Designing a minibinder against an Enterococcus PTS EIIB type-3 domain-containing protein

Target sequence: MKKELVLGNDQMKEKQIIVFGVTSMSTDSTLYTNLLVTKMNNFAKKQHLLVHVDMQSISKLEQFAKTADVILLSPELSSMKETIIKEYPTKIIEVIDMKDYGLLNAENILKKFLITKLEKK

Starting binder: SDEDEEALLASLSPVERQAAENFDYLIATGNEDVFRRLRREGADALVRAFRRFRRELRRRLRRGPPSEEELRRFRARARREVLAILAALRAARQ

The two are predicted to dock like this:
């Protein structure tokens, strides 16, 4: 039996994950990212994970980044990662892997976050 | 065969490898830099295939979320066509 707890008692508040994407391109990108976010929330609900995932345009970064515990960048925003880390040094900031995004691998994306948090203990 | 696929994958240029490894991403979002680089290498047929699959996916997504099986079948068909086009390009260069 596994003794280690993911998100222990001192983290009882729901974590807010925001996926930032490009809105200037097309509704096609928005539809695919929305499908990914929906699958992430469905996986979190099934696994009783205390996380909620929203989607926002990168143009609204300043408006919404403060409310996020985790900032996820869609793969086309990878070049902005270092700038965003400097602006929000206390946030968890990650770029979604192209393979995970293309496969809509919501479970793998969420597990990478949980594993990273466990390893930082 | 698995051996023929391995030989094909080993022969890929950098941009062809990127296209084969990330075809789901390229179909979902497009990438004009990757498409331009593929056209420079004479892979116009591959770019046309990506654009056809992107249009097909877009039409499907407008009708609501696809089932897991629909996505799996779509991806399998797309992969087969991508590999077939890459094989034809390799044969033409020999």
């Amino acid at each position: 039996m596994k003794k280690e707890l993911v998100l222990g008692n001192d983290q009882m508040k729901e974590k807010q994950i925001i996926v930032f994407g490009v809105t200037s391109m097309s509704t096609d990108s928005t539809l695919y990212t929305n499908l990914l976010v929906t699958k992430m929330n469905n996986f979190a609900k099934k696994q009783h994970l205390l996380v909620h995932v929203d989607m926002q345009s990168i143009s609204k970064l300043e408006q919404f980044a403060k409310t996020a515990d985790v900032i996820l960048l869609s793969p086309e925003l990878s070049s902005m990662k270092e700038t965003i880390i400097k602006e929000y040094p206390t946030k968890i900031i990650e770029v979604i892997d192209m393979k995970d995004y293309g496969l809509l691998n919501a479970e793998n994306i969420l597990k990478k976050f949980l594993i990273t948090k466990l390893e930082k203990k | 065969s698995d051996e023929d696929e391995e030989a094909l994958l080993a022969s890929l240029s950098p941009v062809e490898r990127q296209a084969a490894e990330n075809f789901d991403y390229l179909i979902a979002t497009g990438n004009e830099d990757v498409f331009r680089r593929l056209r420079r290498e004479g892979a116009d047929a591959l770019v046309r295939a990506f654009r056809r699959f992107r249009r097909e996916l877009r039409r499907r997504l407008r009708r609501g979320p696809p089932s897991e099986e629909e996505l799996r079948r779509f991806r399998a068909r797309a992969r087969r066509e991508v590999l077939a086009i890459l094989a034809a390009l390799r044969a033409a260069r020999q």

The site is mostly helical and includes the target's D28, L31, Y32, L35 and K39, its loop residues P75 and E76, and its stretch from M98 to L104. The 94-residue binder faces it with helices 2, 4 and 5 and the loop between the last two. All structures and changes in binding described here are computer predictions, with nothing measured in the lab. Each mutant is made from the baseline, the best design so far, and compared with it. Mutations are always in the binder.

1. Q: What do N22->Y and F23->P in helix 2 do together with L61->V in helix 4?

A: They are predicted to be harmful, so the starting design remains the baseline. Originally N22 rests against the target's M98 and L61 against its L31, while F23 has no consistent partner. The mutant cannot be placed reliably on the target. Proline may disturb the helix and valine may fall short of L31, but the effects cannot be separated.

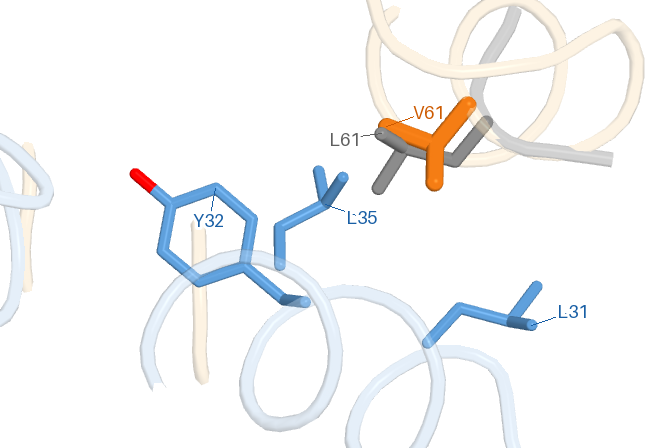
L61->V beside target L31, Y32 and L35, with the old side chain gray, the new one orange and the target's residues blue. Each close-up shows one of several predicted models, with close polar atoms joined by dashes; only those that persist from model to model count as bonds in the text.

2. Q: How does A28->F, in helix 2, fare on its own?

A: It underperforms badly in silico. Alanine's methyl group lies against the target's Y32, and with phenylalanine no dependable complex emerges. There is probably too little room here for a ring.

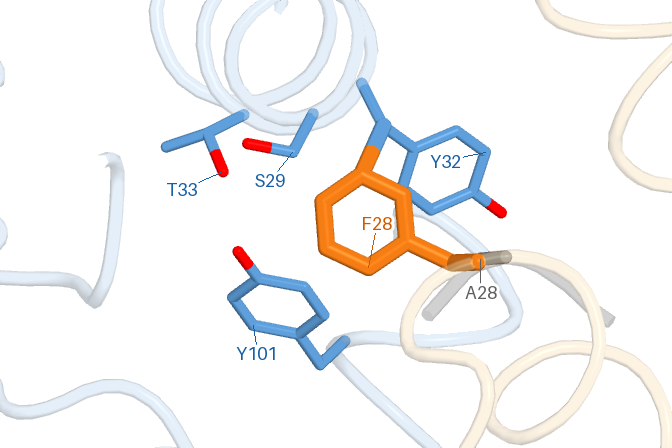
A28->F among target S29, Y32, T33 and Y101.

3. Q: What follows from L71->W in helix 5?

A: Predicted binding is much weaker. The leucine only grazes the target's L104, yet replacing it leaves the binder's placement uncertain. Losing so light a contact hardly explains this; more plausibly, the bulky indole crowds the interface.

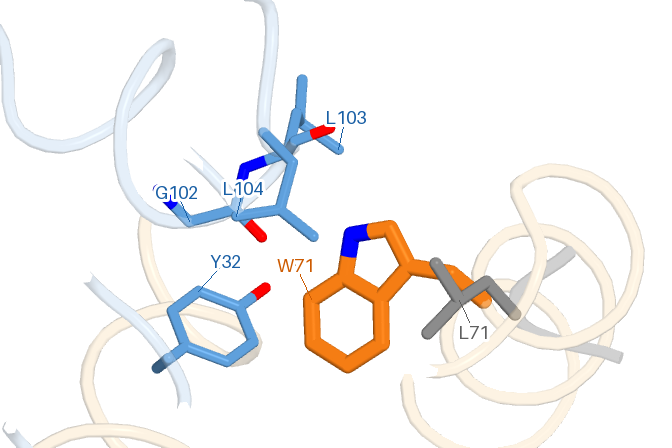
L71->W laid onto the baseline's pose, near target Y32, G102, L103 and L104.

4. Q: Suppose helix 4 takes L57->H and L61->V, and helix 5 takes E68->R. What happens?

A: The mutant comes out behind in the prediction. In the baseline, the two leucines meet the target's Y32 and L31, and E68 forms a salt bridge with its K39. The new contacts are uncertain. Arginine would bring like charges together, though poorer hydrophobic packing could also contribute.

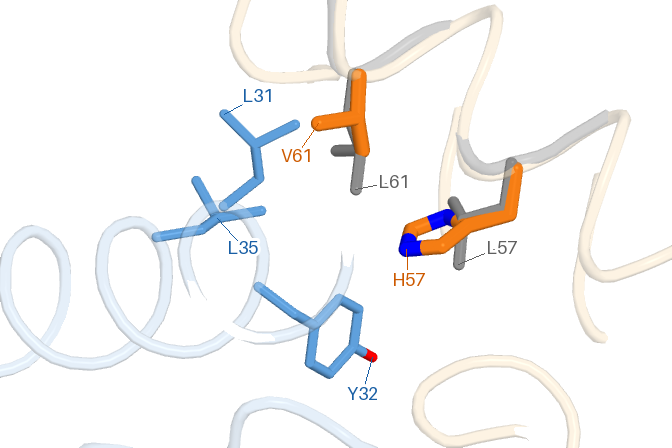
L61->V and L57->H overlaid on the baseline's pose, with target L31, Y32 and L35.

5. Q: What about Y25->V in helix 2, P66->F in the loop and R75->F in helix 5?

A: The set is computed to be highly unfavorable. Y25 normally touches the target's P75, M98 and Y101 and hydrogen-bonds to its E76. P66 sits on target L35, and R75 hydrogen-bonds to the backbone of target G102 and L103. No trustworthy arrangement is found for the mutant, perhaps because valine and phenylalanine side chains cannot supply those bonds.

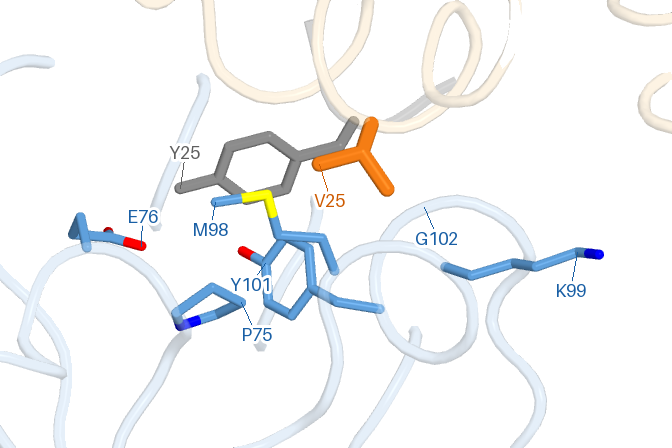
Y25->V superimposed on the baseline's pose, with target residues including P75, E76, M98 and Y101.

6. Q: How does R54->N in helix 4, paired with R75->V in helix 5, compare?

A: It falls far behind in the prediction, with no clear binding mode. R54 merely brushes the target's D28, whereas R75 bonds to the target's backbone and leans on its L103. That makes the short, nonpolar valine the likelier cause, though it is not tested alone.

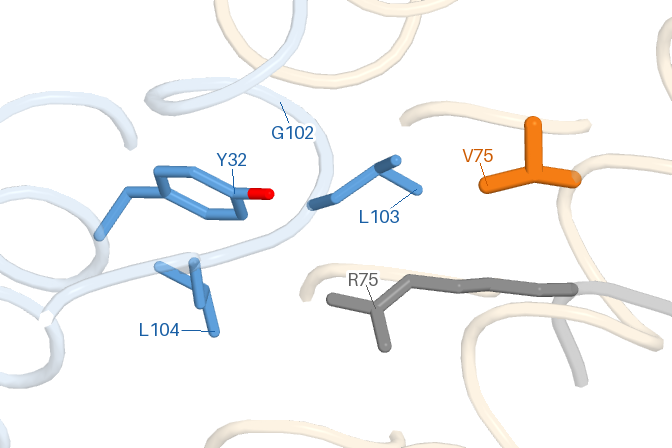
R75->V near target Y32, G102, L103 and L104.

7. Q: What is the effect of L57->A in helix 4?

A: It is predicted to be very harmful. Leucine lies against the target's Y32, and trimming it to a methyl group leaves the complex ill defined. Hydrophobic cover for this tyrosine appears to matter.

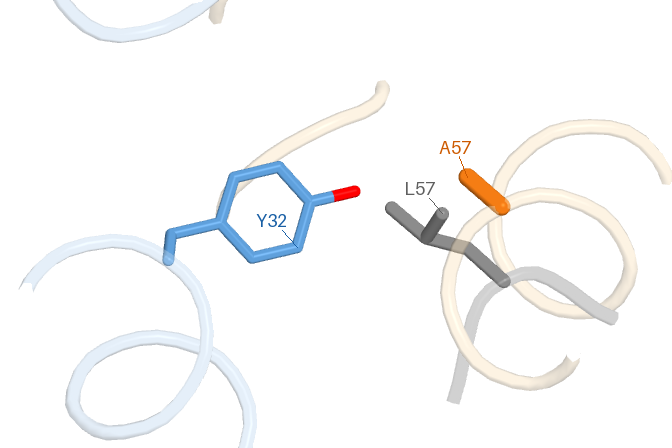
L57->A next to target Y32.

8. Q: How do A28->M in helix 2 and R62->V in helix 4 perform?

A: They underperform severely in silico, and the binder finds no convincing position. In the baseline, A28 contacts the target's Y32, while R62 only skims its L31. As with phenylalanine, a larger residue at binder position 28 may not fit, although R62->V could share the blame.

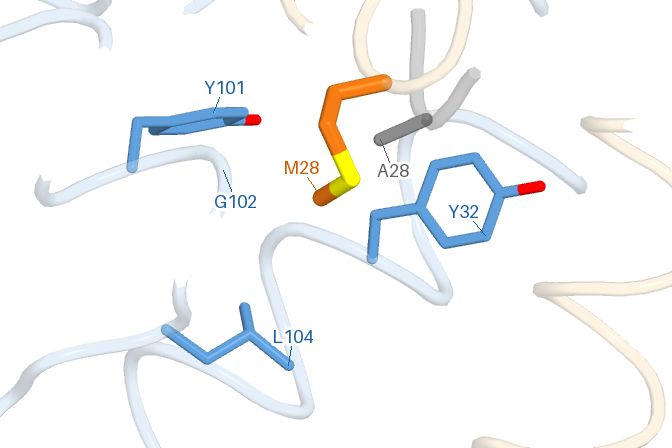
A28->M among target Y32, Y101, G102 and L104.

9. Q: What if N22->Y in helix 2 accompanies R75->F in helix 5?

A: Predicted binding weakens sharply. The baseline's contacts, from N22 to target M98 and from R75 to target G102 and L103, give way to an unresolved interface. Added bulk at 22, lost hydrogen-bond donors at 75, or both may be responsible.

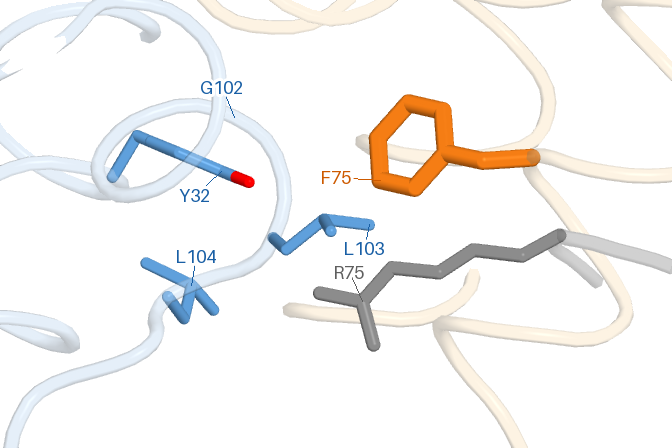
R75->F beside target Y32, G102, L103 and L104.

10. Q: Where does Y25->K in helix 2, with E68->Y and R75->Y in helix 5, leave the design?

A: Far behind in the prediction. The mutations remove the ring that meets target P75, M98 and Y101, the acid paired with target K39, and the arginine that bonds to the target's backbone. Without a reliable structure, their shares are unknown.

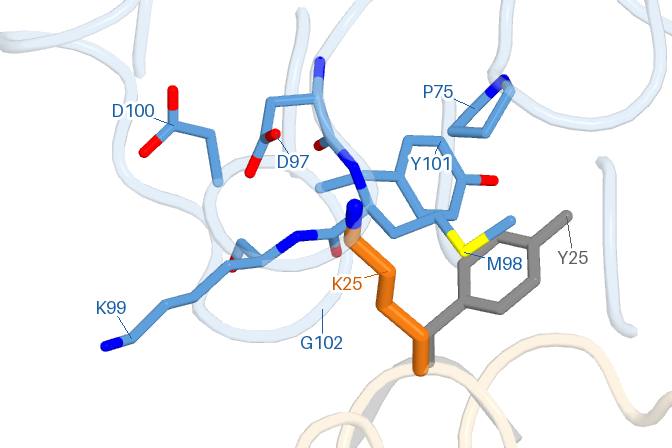
Y25->K laid onto the baseline's pose, with target residues including P75, M98 and Y101.

11. Q: What results from L61->V in helix 4 plus R75->F in helix 5?

A: The pair is computed to be strongly unfavorable, and the starting design is still the baseline. The bound geometry is uncertain, but valine has less reach toward target L31 than leucine, and phenylalanine cannot replace arginine's hydrogen bonds to target G102 and L103.

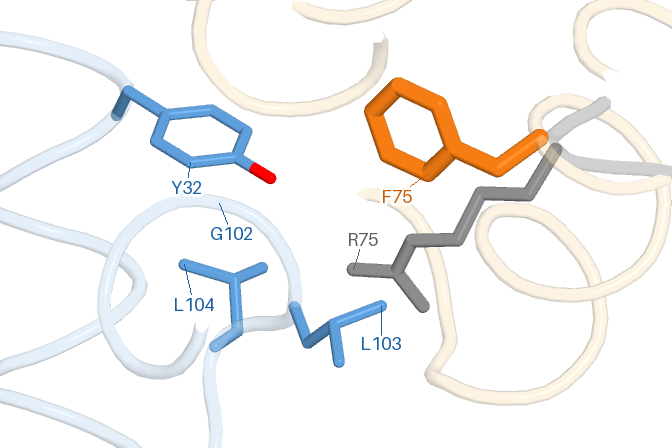
R75->F overlaid on the baseline's pose, near target Y32, G102, L103 and L104.

12. Q: How does R58->H, in helix 4, fare on its own?

A: It outperforms the starting design in silico and becomes the baseline. Arginine both touches the target's D28 and forms a salt bridge with it; histidine keeps only the touch. The contacts do not explain the gain, but they suggest that this particular salt bridge is dispensable.

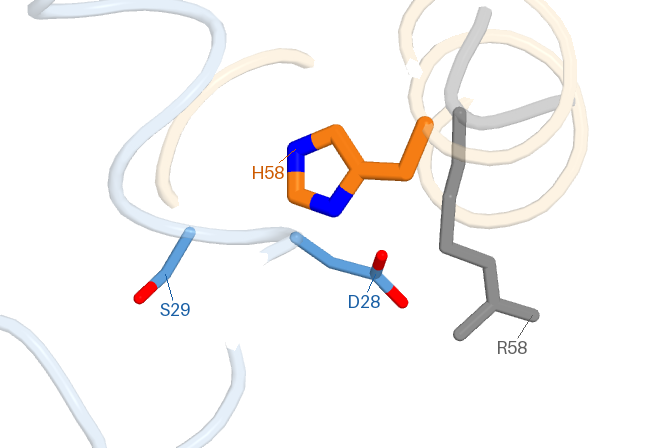
R58->H beside target D28 and S29.

13. Q: What happens with D24->P in helix 2 and R51->D and H58->S in helix 4?

A: Predicted binding is stronger, and all three are carried forward. Proline keeps aspartate's contact with target G102 and adds target L103, while the binder's N22 gains a hydrogen bond to the backbone of target K99. S58 still touches target D28, and position 51 has no regular partner before or after. A nonpolar ring plausibly suits the glycine and leucine patch better than an acid, though no single mutation can be credited.

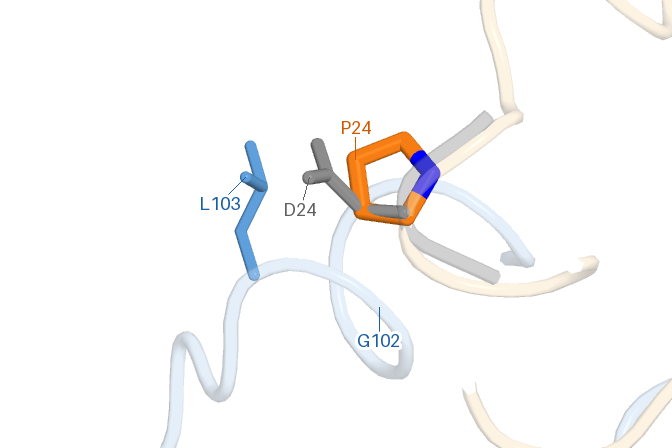
D24->P against target G102 and L103.

14. Q: What do T29->F in helix 2 and V82->I in helix 5 do?

A: They are predicted to be helpful, and both join the baseline. Threonine reaches only the target's Y101, whereas phenylalanine spans its S29, Y32 and Y101. Position 82 makes no lasting target contact in either form. The likely benefit is a hydrophobic ring packing with two tyrosines, although an internal effect of isoleucine remains possible.

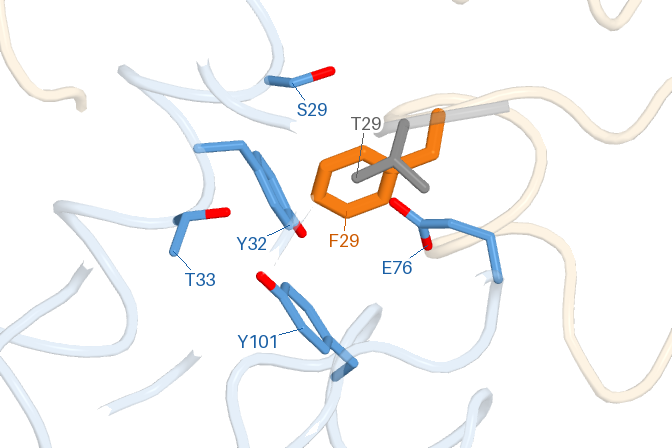
T29->F among target S29, Y32, T33, E76 and Y101.

15. Q: How do F29->H in helix 2 and R75->K in helix 5 compare with that baseline?

A: They are computed to be very unfavorable. Histidine keeps the contact with target S29 but loses both tyrosines. Lysine retains the hydrogen bonds that R75 now makes to target Y32 and the G102 backbone, yet both it and the binder's P24 lose their packing with target L103. Added contacts from Y25 to the target's E76 backbone and from S58 to its D28 do not compensate. Preserving a ring and a charge seems insufficient when packing is lost.

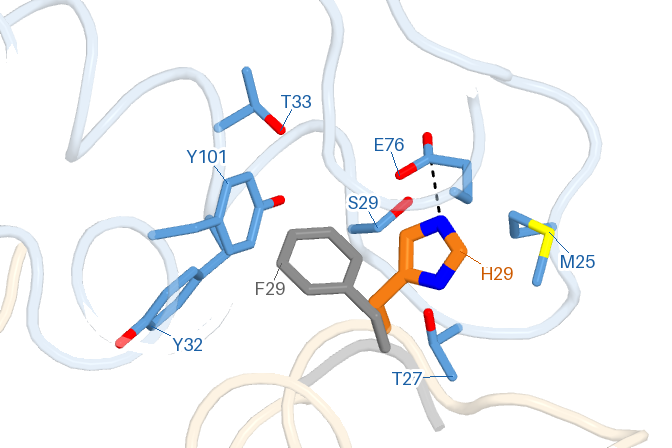
F29->H with target residues including S29, Y32 and Y101.

16. Q: What is the effect of F29->S alone, in helix 2?

A: Predicted binding is weaker. Serine trades the ring's three packing partners for a hydrogen bond to target Y101. Elsewhere, Y25 gains a bond to the target's E76 backbone and S58 packs against its D28, but N22 loses its bond to target K99. This single change supports the value of a large nonpolar side chain at binder position 29.

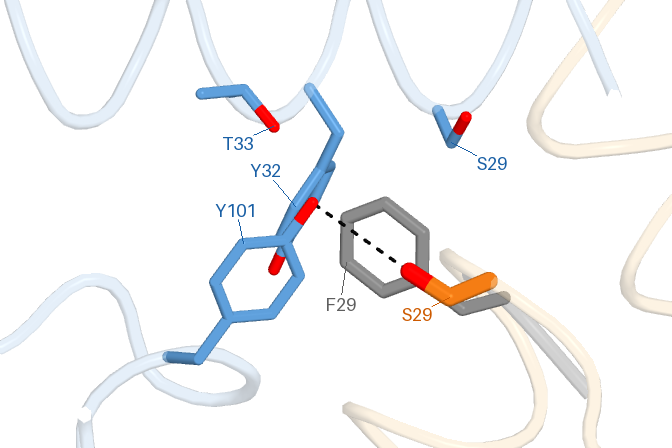
F29->S near target S29, Y32, T33 and Y101.

17. Q: What about F29->T in helix 2, P65->D in the loop and R75->F in helix 5?

A: The mutant underperforms greatly in silico, and its placement is unreliable. P65 makes only glancing contact with target L35. Removing both F29's packing on the target's tyrosines and R75's hydrogen bonds probably matters more.

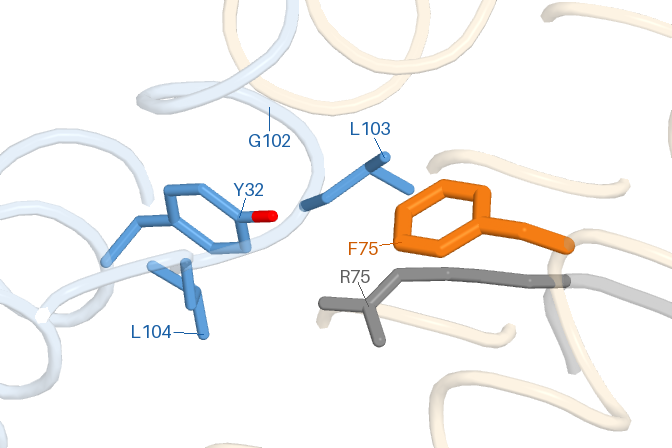
R75->F with target Y32, G102, L103 and L104.

18. Q: What follows from N22->S in helix 2 with R75->F in helix 5?

A: The pair comes out behind in the prediction. Serine still meets target M98 but drops the bond to the target's K99 backbone. Phenylalanine only brushes target Y32, G102 and L103, all of which arginine engages. Y25 adds packing against target E76, apparently too little to offset the missing hydrogen bonds.

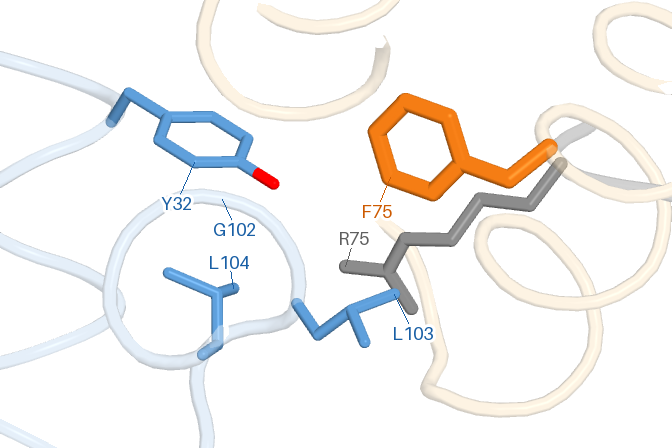
R75->F alongside target Y32, G102, L103 and L104.

19. Q: How do F23->W in helix 2 and E68->Q in helix 5 perform?

A: They are predicted to be harmful. Neither ring at 23 engages the target consistently, and neutral glutamine gives up the salt bridge to target K39. Meanwhile L61 picks up target L35, R75 shifts its backbone bond from target G102 to L103, and N22 loses its bond to target K99. The missing charge pair is a plausible cause, though tryptophan may act indirectly.

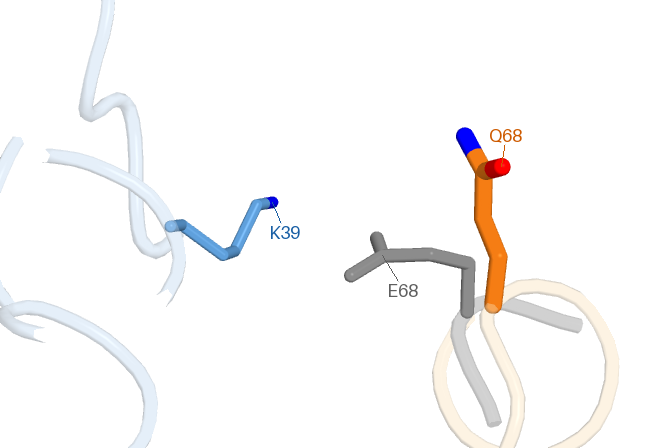
E68->Q beside target K39.

The best design overall is mutant 14, which differs from the start by D24->P, T29->F, R51->D, R58->S and V82->I. Its predicted binding is far stronger than the starting design's, and its interface is modelled with confidence.

Final binder: SDEDEEALLASLSPVERQAAENFPYLIAFGNEDVFRRLRREGADALVRAFDRFRRELSRRLRRGPPSEEELRRFRARARREILAILAALRAARQ

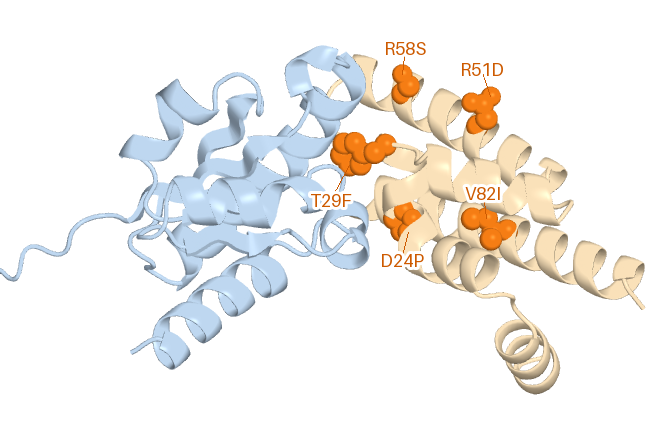
The final complex, with the target pale blue, the binder pale orange and the side chains that differ from the start as orange spheres.

The predictions favor a binder that surrounds the target's Y32 with nonpolar side chains of fitting size: a small alanine at 28, phenylalanine at 29, and leucines at 57 and 61. Nearby, the binder's Y25 packs with target P75, M98 and Y101 and hydrogen-bonds to its E76. Binder prolines add further cover, P24 on target G102 and L103 and P66 on target L35.

Among polar contacts, the predictions favor arginine at 75, which combines hydrogen bonds to target Y32 and G102 with packing against its L103. Every mutant that replaces it falls behind, though always with other mutations present. They also favor an acid at 68 facing target K39, and asparagine at 22 beside target M98 and K99. The target's D28 needs no arginine at binder position 58, since in the best design it takes a hydrogen bond from S58 and a salt bridge from R62.

Single mutations give the clearest predicted warnings: avoid a bulky ring at 28 or 71, a truncated side chain at 57, and a small polar residue at 29.